The nanobody in this example covers the exposed edge of a β-sheet, a loop leading away from it, and the acidic start of a helix. This surface belongs to a lipoate–protein ligase from Ignisphaera, or possibly one domain of it. All structures and binding effects described here come from computation, with no experimental measurement behind them.

Target sequence: MAIQLERTIRARGGKTVTIYMKISNCRILDIAITGDFFSYPEDAIERLERALALCASIACIELAIDTISRSAHLLGVEWEELKQYLVDMFRLGCQ

Starting nanobody: QVQLVESGGGVVQAGGSLRLSCAASGSLFGVRAMAWYRQAPGNVRRLVAAIMIRFGGTNYEDSVRGRFTISRDNAENTVSLQMNSLKPEDTAIYYCNVAKYASLSAPGGDSWGQGTQVTVSS

Predicted starting complex, target first:
Amino acid sequence: MAIQLERTIRARGGKTVTIYMKISNCRILDIAITGDFFSYPEDAIERLERALALCASIACIELAIDTISRSAHLLGVEWEELKQYLVDMFRLGCQ
Amino acid sequence: QVQLVESGGGVVQAGGSLRLSCAASGSLFGVRAMAWYRQAPGNVRRLVAAIMIRFGGTNYEDSVRGRFTISRDNAENTVSLQMNSLKPEDTAIYYCNVAKYASLSAPGGDSWGQGTQVTVSS
Repeated sequence: MAIQLERTIRARGGKTVTIYMKISNCRILDIAITGDFFSYPEDAIERLERALALCASIACIELAIDTISRSAHLLGVEWEELKQYLVDMFRLGCQ
Repeated sequence: QVQLVESGGGVVQAGGSLRLSCAASGSLFGVRAMAWYRQAPGNVRRLVAAIMIRFGGTNYEDSVRGRFTISRDNAENTVSLQMNSLKPEDTAIYYCNVAKYASLSAPGGDSWGQGTQVTVSS
């Protein structure tokens, strides 16, 4: 049974982040993260999305964030708050 | 390549409403969002509103949140911006474009239309 979640979140820096997550059997099947933040390099979130694909645990999500954040910078949203949004959504969809 | 044509601009008194339309032709392959930007005289072009292609989620600049509504007609490949409670500071040329990246603030399209002028008188 697949669950589709969508969250629009106001980051602490005043930017808006929209996260779409499709989960089945505690596994991420599809994910999109978009917002009016800045990203350097410009494809960092796309790389994060690919790393999150098929994640079936919180540890997988945390590793994906930690990996991408070592080589990328966001302005207007912090990596740690993005991680928490993703973990919260995963827990909700994994129930 | 996506080609974009804006329409619907005009002159309106403060408190009034306008509806902008953007017709897209060509392929939306690789496009994350369709978005409206605006440029007031002497300023840079800034994001106003965006709608995501895949799931329909929306994003709004703070100054327009609650007053503007972006919507998309998938069958017609058109995007509309309903602008209510217009203020003189909304006066600008409004442009439609596509976004290729998750960061909507860095416009991804390399071609811009002519834009459509919105003038809000006090």

Residues are numbered sequentially along each chain, not by an antibody scheme. Every swap is in the binder, and the partners it touches are the target's. Each trial modifies the best design so far, the incumbent, and is compared with it.

Trial 1 combines M52→I in CDR2 with G108→N in CDR3. M52 rests against target T34, while G108 has no steady partner. Predicted binding is essentially unchanged, so the incumbent stays. I52 touches T18 as well as T34, and N108 remains unengaged. Either hydrophobic side chain seems acceptable on this part of the sheet.

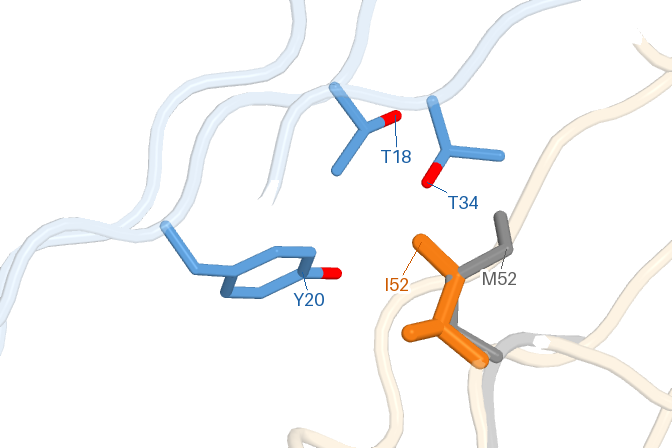
M52→I near target T18, Y20 and T34, with the old side chain gray, the new one orange and target residues blue. Throughout, dashed lines are the polar contacts of just the one model drawn; a bond that most other predictions lack is treated as absent in the text.

Trial 2 makes S103→I and S105→P in CDR3. These serines hydrogen-bond to the backbone of target F37 and D36, respectively, and both touch F38. The variant is predicted to bind far worse and cannot be placed reliably on the target. Both hydroxyls are gone, and proline restricts the backbone, which may distort the loop.

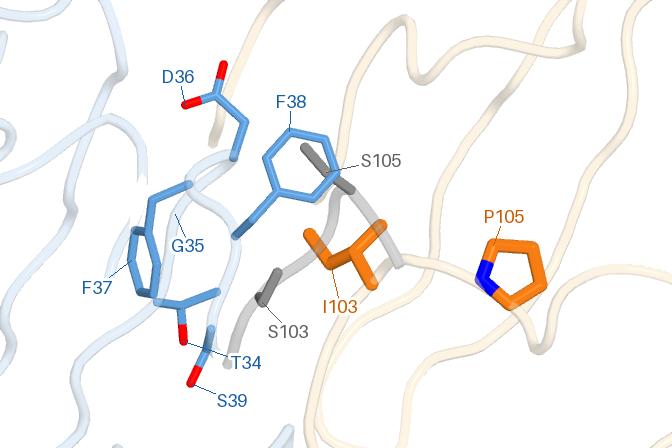
S103→I and S105→P, laid onto the earlier pose beside target D36, F37 and F38.

Trial 3 brings F29→S and R32→K in CDR1, with Y101→L and S103→N in CDR3. F29 has no steady contact. R32 hydrogen-bonds to target T34 and the I33 backbone and forms salt bridges with E46 and E49. Y101 lies against E42 and D43, and S103 against F37 and F38.

The combination is predicted to improve binding and becomes the incumbent. K32 preserves the salt bridges and the I33 bond, so a positive charge still faces the acidic helix. L101 adds contact with E46, N103 stays beside the phenylalanines without serine's hydrogen bond, and S29 is unengaged. No single swap can be credited.

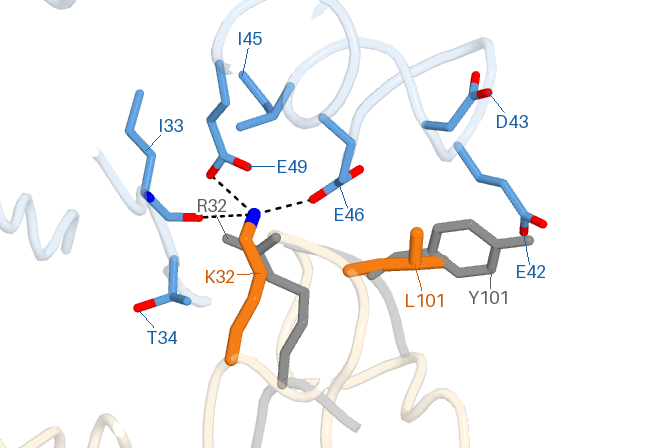
R32→K and Y101→L with target I33, T34, E42, D43, E46 and E49.

Trial 4 tests L101→Y and S105→H. L101 touches target E42, D43 and E46, while S105 now lacks a steady partner. The pair is predicted to bind much more weakly. Y101 keeps the same partners, and H105 touches D36 and F38 and hydrogen-bonds to the D36 backbone. Binder K32, R54 and F55 each lose some packing, but the local contacts do not explain so large a drop.

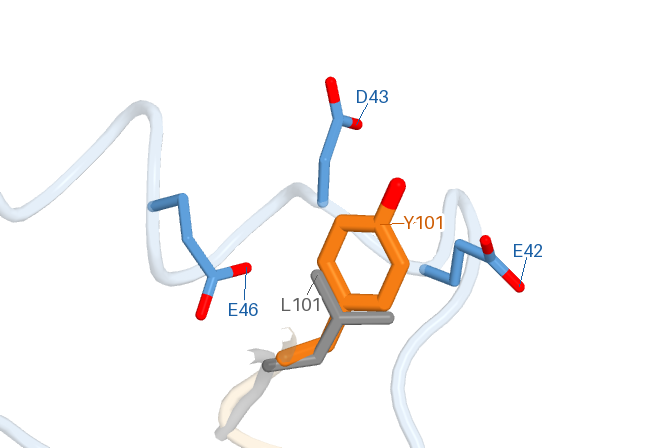
L101→Y beside target E42, D43 and E46.

Trial 5 pairs S105→H with I53→L in CDR2, where neither old residue steadily touches the target. This is predicted to impair binding. H105 again engages D36 and F38, L53 stays out of contact, and binder N103 loses its packing against F37. Histidine may be unsettling its neighbors in this setting, although it has not been tested alone.

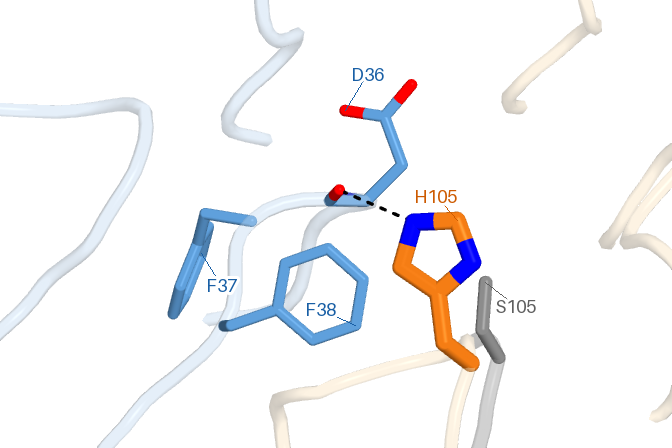
S105→H near target D36, F37 and F38.

Trial 6 introduces M52→N, N59→D, L101→F and L104→F. M52 now touches target T18 and A32, N59 grazes T16 and G35, and L101 lies along the acidic patch. L104 contacts T34 and G35 and shares a backbone hydrogen bond with G35.

The result is predicted to bind far worse. F101 retains its partners, but N52 only skims the sheet, D59 makes no steady contact, and F104 loses the G35 bond. A polar residue at 52 and a bulky ring that disturbs backbone pairing at 104 are both plausible causes.

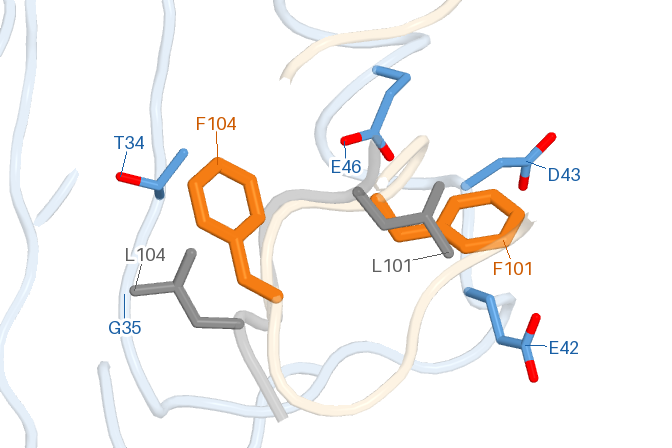
L101→F and L104→F with target T34, G35, E42, D43 and E46.

Trial 7 makes N59→Y, K100→N, N103→M and L104→S. N59 brushes target T16 and G35, and K100 brushes E46. N103 sits against F37 and F38, and L104 against T34 and G35. The swaps are predicted to impair binding severely, and no dependable binding mode emerges. Losing leucine's nonpolar surface and a positive charge near the acidic helix could both contribute.

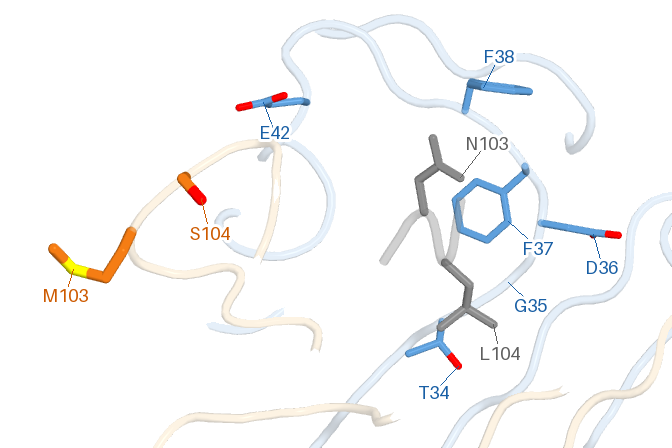
N103→M and L104→S, laid onto the earlier pose along target T34 to F38.

Trial 8 joins A99→I to L101→Y in CDR3. A99 has no steady partner, and L101 touches target E42, D43 and E46. This design is predicted to bind more tightly and takes over as incumbent. Y101 keeps those partners and I99 gains none, while binder R54 acquires a hydrogen bond to the I31 backbone and F55 reaches M21. Since tyrosine also appeared in trial 4, the gain may depend on isoleucine supporting the loop from within.

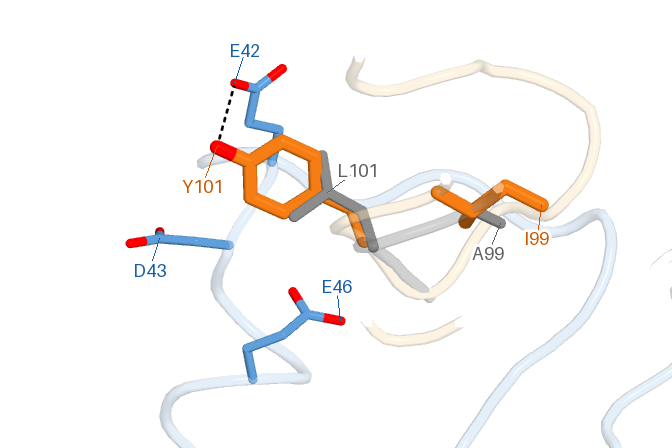
L101→Y and A99→I, with target E42, D43 and E46.

Trial 9 applies M52→I and S105→H. M52 now contacts target Y20 and T34, and S105 remains unengaged. The pair is predicted to bind better, and both swaps are carried forward. I52 sits against Y20, and H105 against D36 without the hydrogen bond seen earlier. Neither swap was part of an improvement before, so their value apparently depends on the surrounding residues.

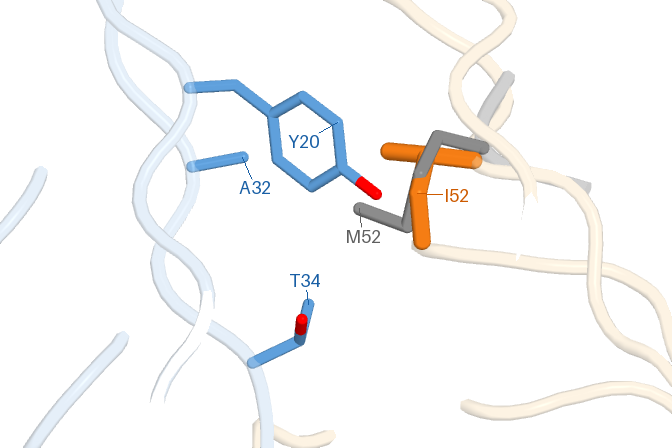
M52→I beside target Y20, A32 and T34.

Trial 10 tries T58→E in CDR2 and Y101→I. T58 grazes target Y20, and Y101 spans E42, D43 and E46. The variant is predicted to bind about as well, leaving the incumbent in place. E58 is equally peripheral, and I101 keeps E42 and E46 but loses D43. An aromatic ring seems dispensable at 101.

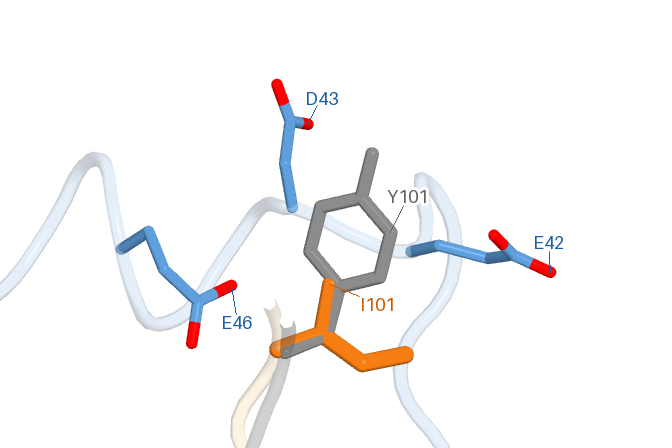
Y101→I against target E42, D43 and E46.

Trial 11 combines I52→M, R54→N, Y101→M and A102→Y. I52 touches target Y20, R54 forms a salt bridge with D30 and a hydrogen bond to I31, and Y101 covers the acidic patch. A102 nestles against F37 and I45, its backbone hydrogen-bonded to G35 and E46.

This design is predicted to bind far more weakly. The nanobody shifts: M52 and N54 have no steady contacts, M101 skims the sheet, Y102 lands on target A32, and the G35 backbone bonds disappear. Tyrosine probably cannot fit in alanine's space, and removing the D30 salt bridge may add to the damage.

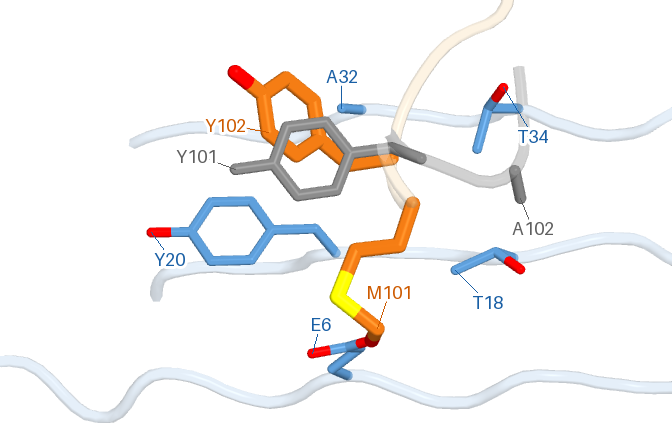
A102→Y and Y101→M near target T18, Y20, A32 and T34, with the old binder laid onto the new pose.

Trial 12 makes K32→R and F55→W. K32 contacts target I33, T34, E46 and E49, while F55 in CDR2 lies across Y20, M21, D30, I31 and A32. The swaps are predicted to impair binding greatly. R32 keeps the salt bridges but loses the I33 hydrogen bond, and W55 extends to Q4 and K22. The larger side chains may fit less well despite the wider coverage.

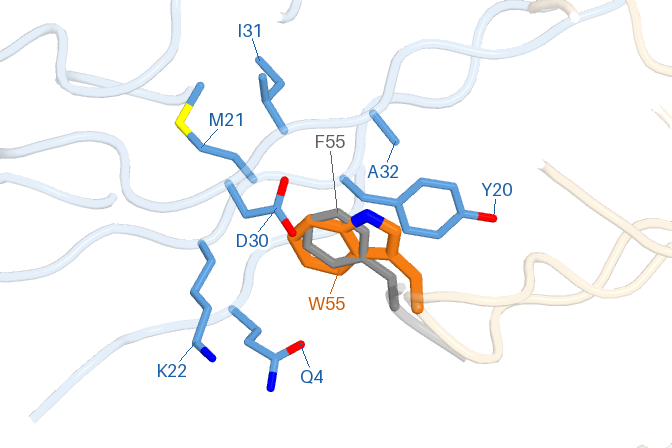
F55→W over target Q4, Y20 to K22 and D30 to A32.

Trial 13 reverts K32→R and N103→S. K32 bridges the target's strand and helix, while N103 now touches D36 and hydrogen-bonds to the F37 backbone. The variant is predicted to bind much worse. The salt bridges and the I33 and F37 bonds survive, but binder I52 leaves Y20, and F55 leaves M21 and D30. Arginine is common to this trial and the previous one, suggesting that lysine fits better, though neither isolates it.

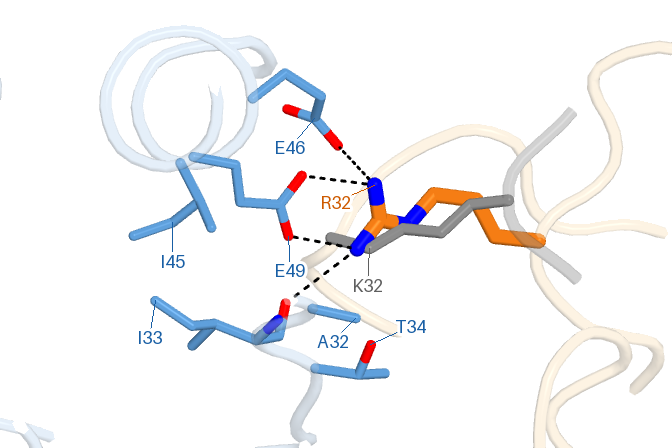
K32→R among target I33, T34, E46 and E49.

Trial 14 tests H105→N and G108→D. H105 rests on target D36, and G108 has no steady partner. The predicted effect on binding is negligible, and the incumbent remains. N105 only brushes D36 and D108 is unengaged, so the histidine contact is probably a minor one.

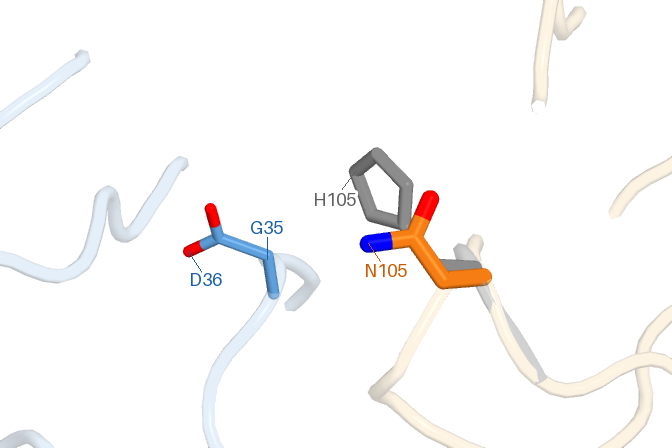
H105→N near target G35 and D36.

Trial 15 introduces F55→Y and L104→N. F55 covers the sheet around target Y20 and A32, and L104 touches T34 and pairs with G35. The design is predicted to bind far worse, with no reliable placement on the target. Both swaps add polar groups at packed positions, where shedding water may cost more than it returns.

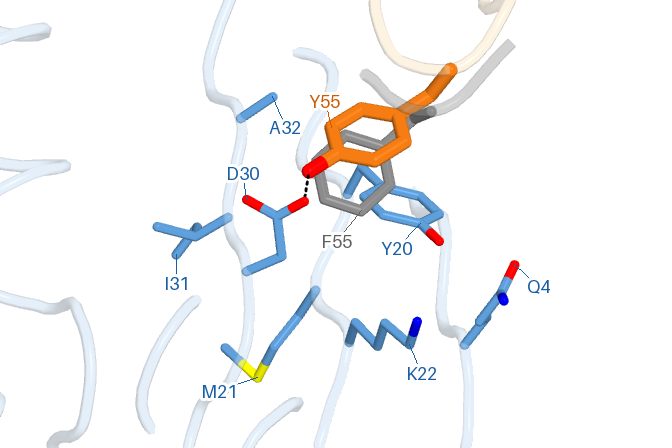
F55→Y near target Y20, M21, D30, I31 and A32.

Trial 16 combines F55→W, on that same stretch of sheet, with Y101→L, beside target E42, D43 and E46. The pair is predicted to bind more weakly. L101 retains its partners and W55 again reaches Q4 and K22, but binder R54 loses its I31 hydrogen bond. The larger ring may crowd its neighbor, although leucine's share is unresolved.

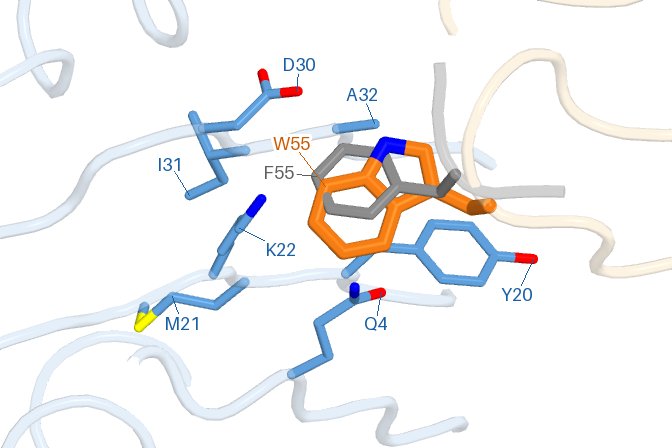
F55→W with target Q4, Y20, K22, D30 and A32.

The best design is the incumbent from trial 9, which carries F29→S, R32→K, M52→I, A99→I, S103→N and S105→H. It is predicted to bind far better than the starting nanobody, and its interface is modelled with confidence.

Final nanobody: QVQLVESGGGVVQAGGSLRLSCAASGSLSGVKAMAWYRQAPGNVRRLVAAIIIRFGGTNYEDSVRGRFTISRDNAENTVSLQMNSLKPEDTAIYYCNVIKYANLHAPGGDSWGQGTQVTVSS

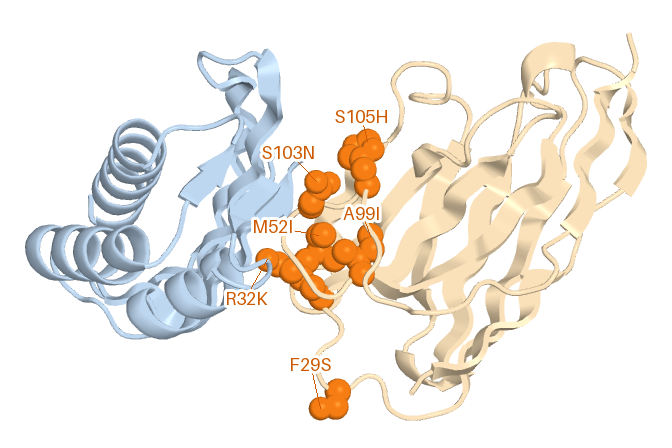
The final complex, with the target pale blue, the binder pale orange and side chains that differ from the start as orange spheres.

Against this target, the predictions favor a CDR3 whose backbone pairs with target G35, with a small alanine at binder position 102 and leucine at 104. Asparagine at 103 meets the target's loop, and isoleucine at 99 may help indirectly. They also favor positive charges facing the target's acids: lysine at 32 for E46 and E49, and arginine at 54 for D30. The sheet around target Y20 suits a hydrophobic residue at 52 and phenylalanine at 55. Positions 101, 105 and 108 appear more forgiving, depending on context.

The swaps to avoid, all judged in combination with others, are added bulk at 55, 102 or 104, polar replacements at 52, 55 or 104, proline at 105, and a return to arginine at 32. Preserving the backbone pairing and salt bridges appears to matter more than touching additional target residues.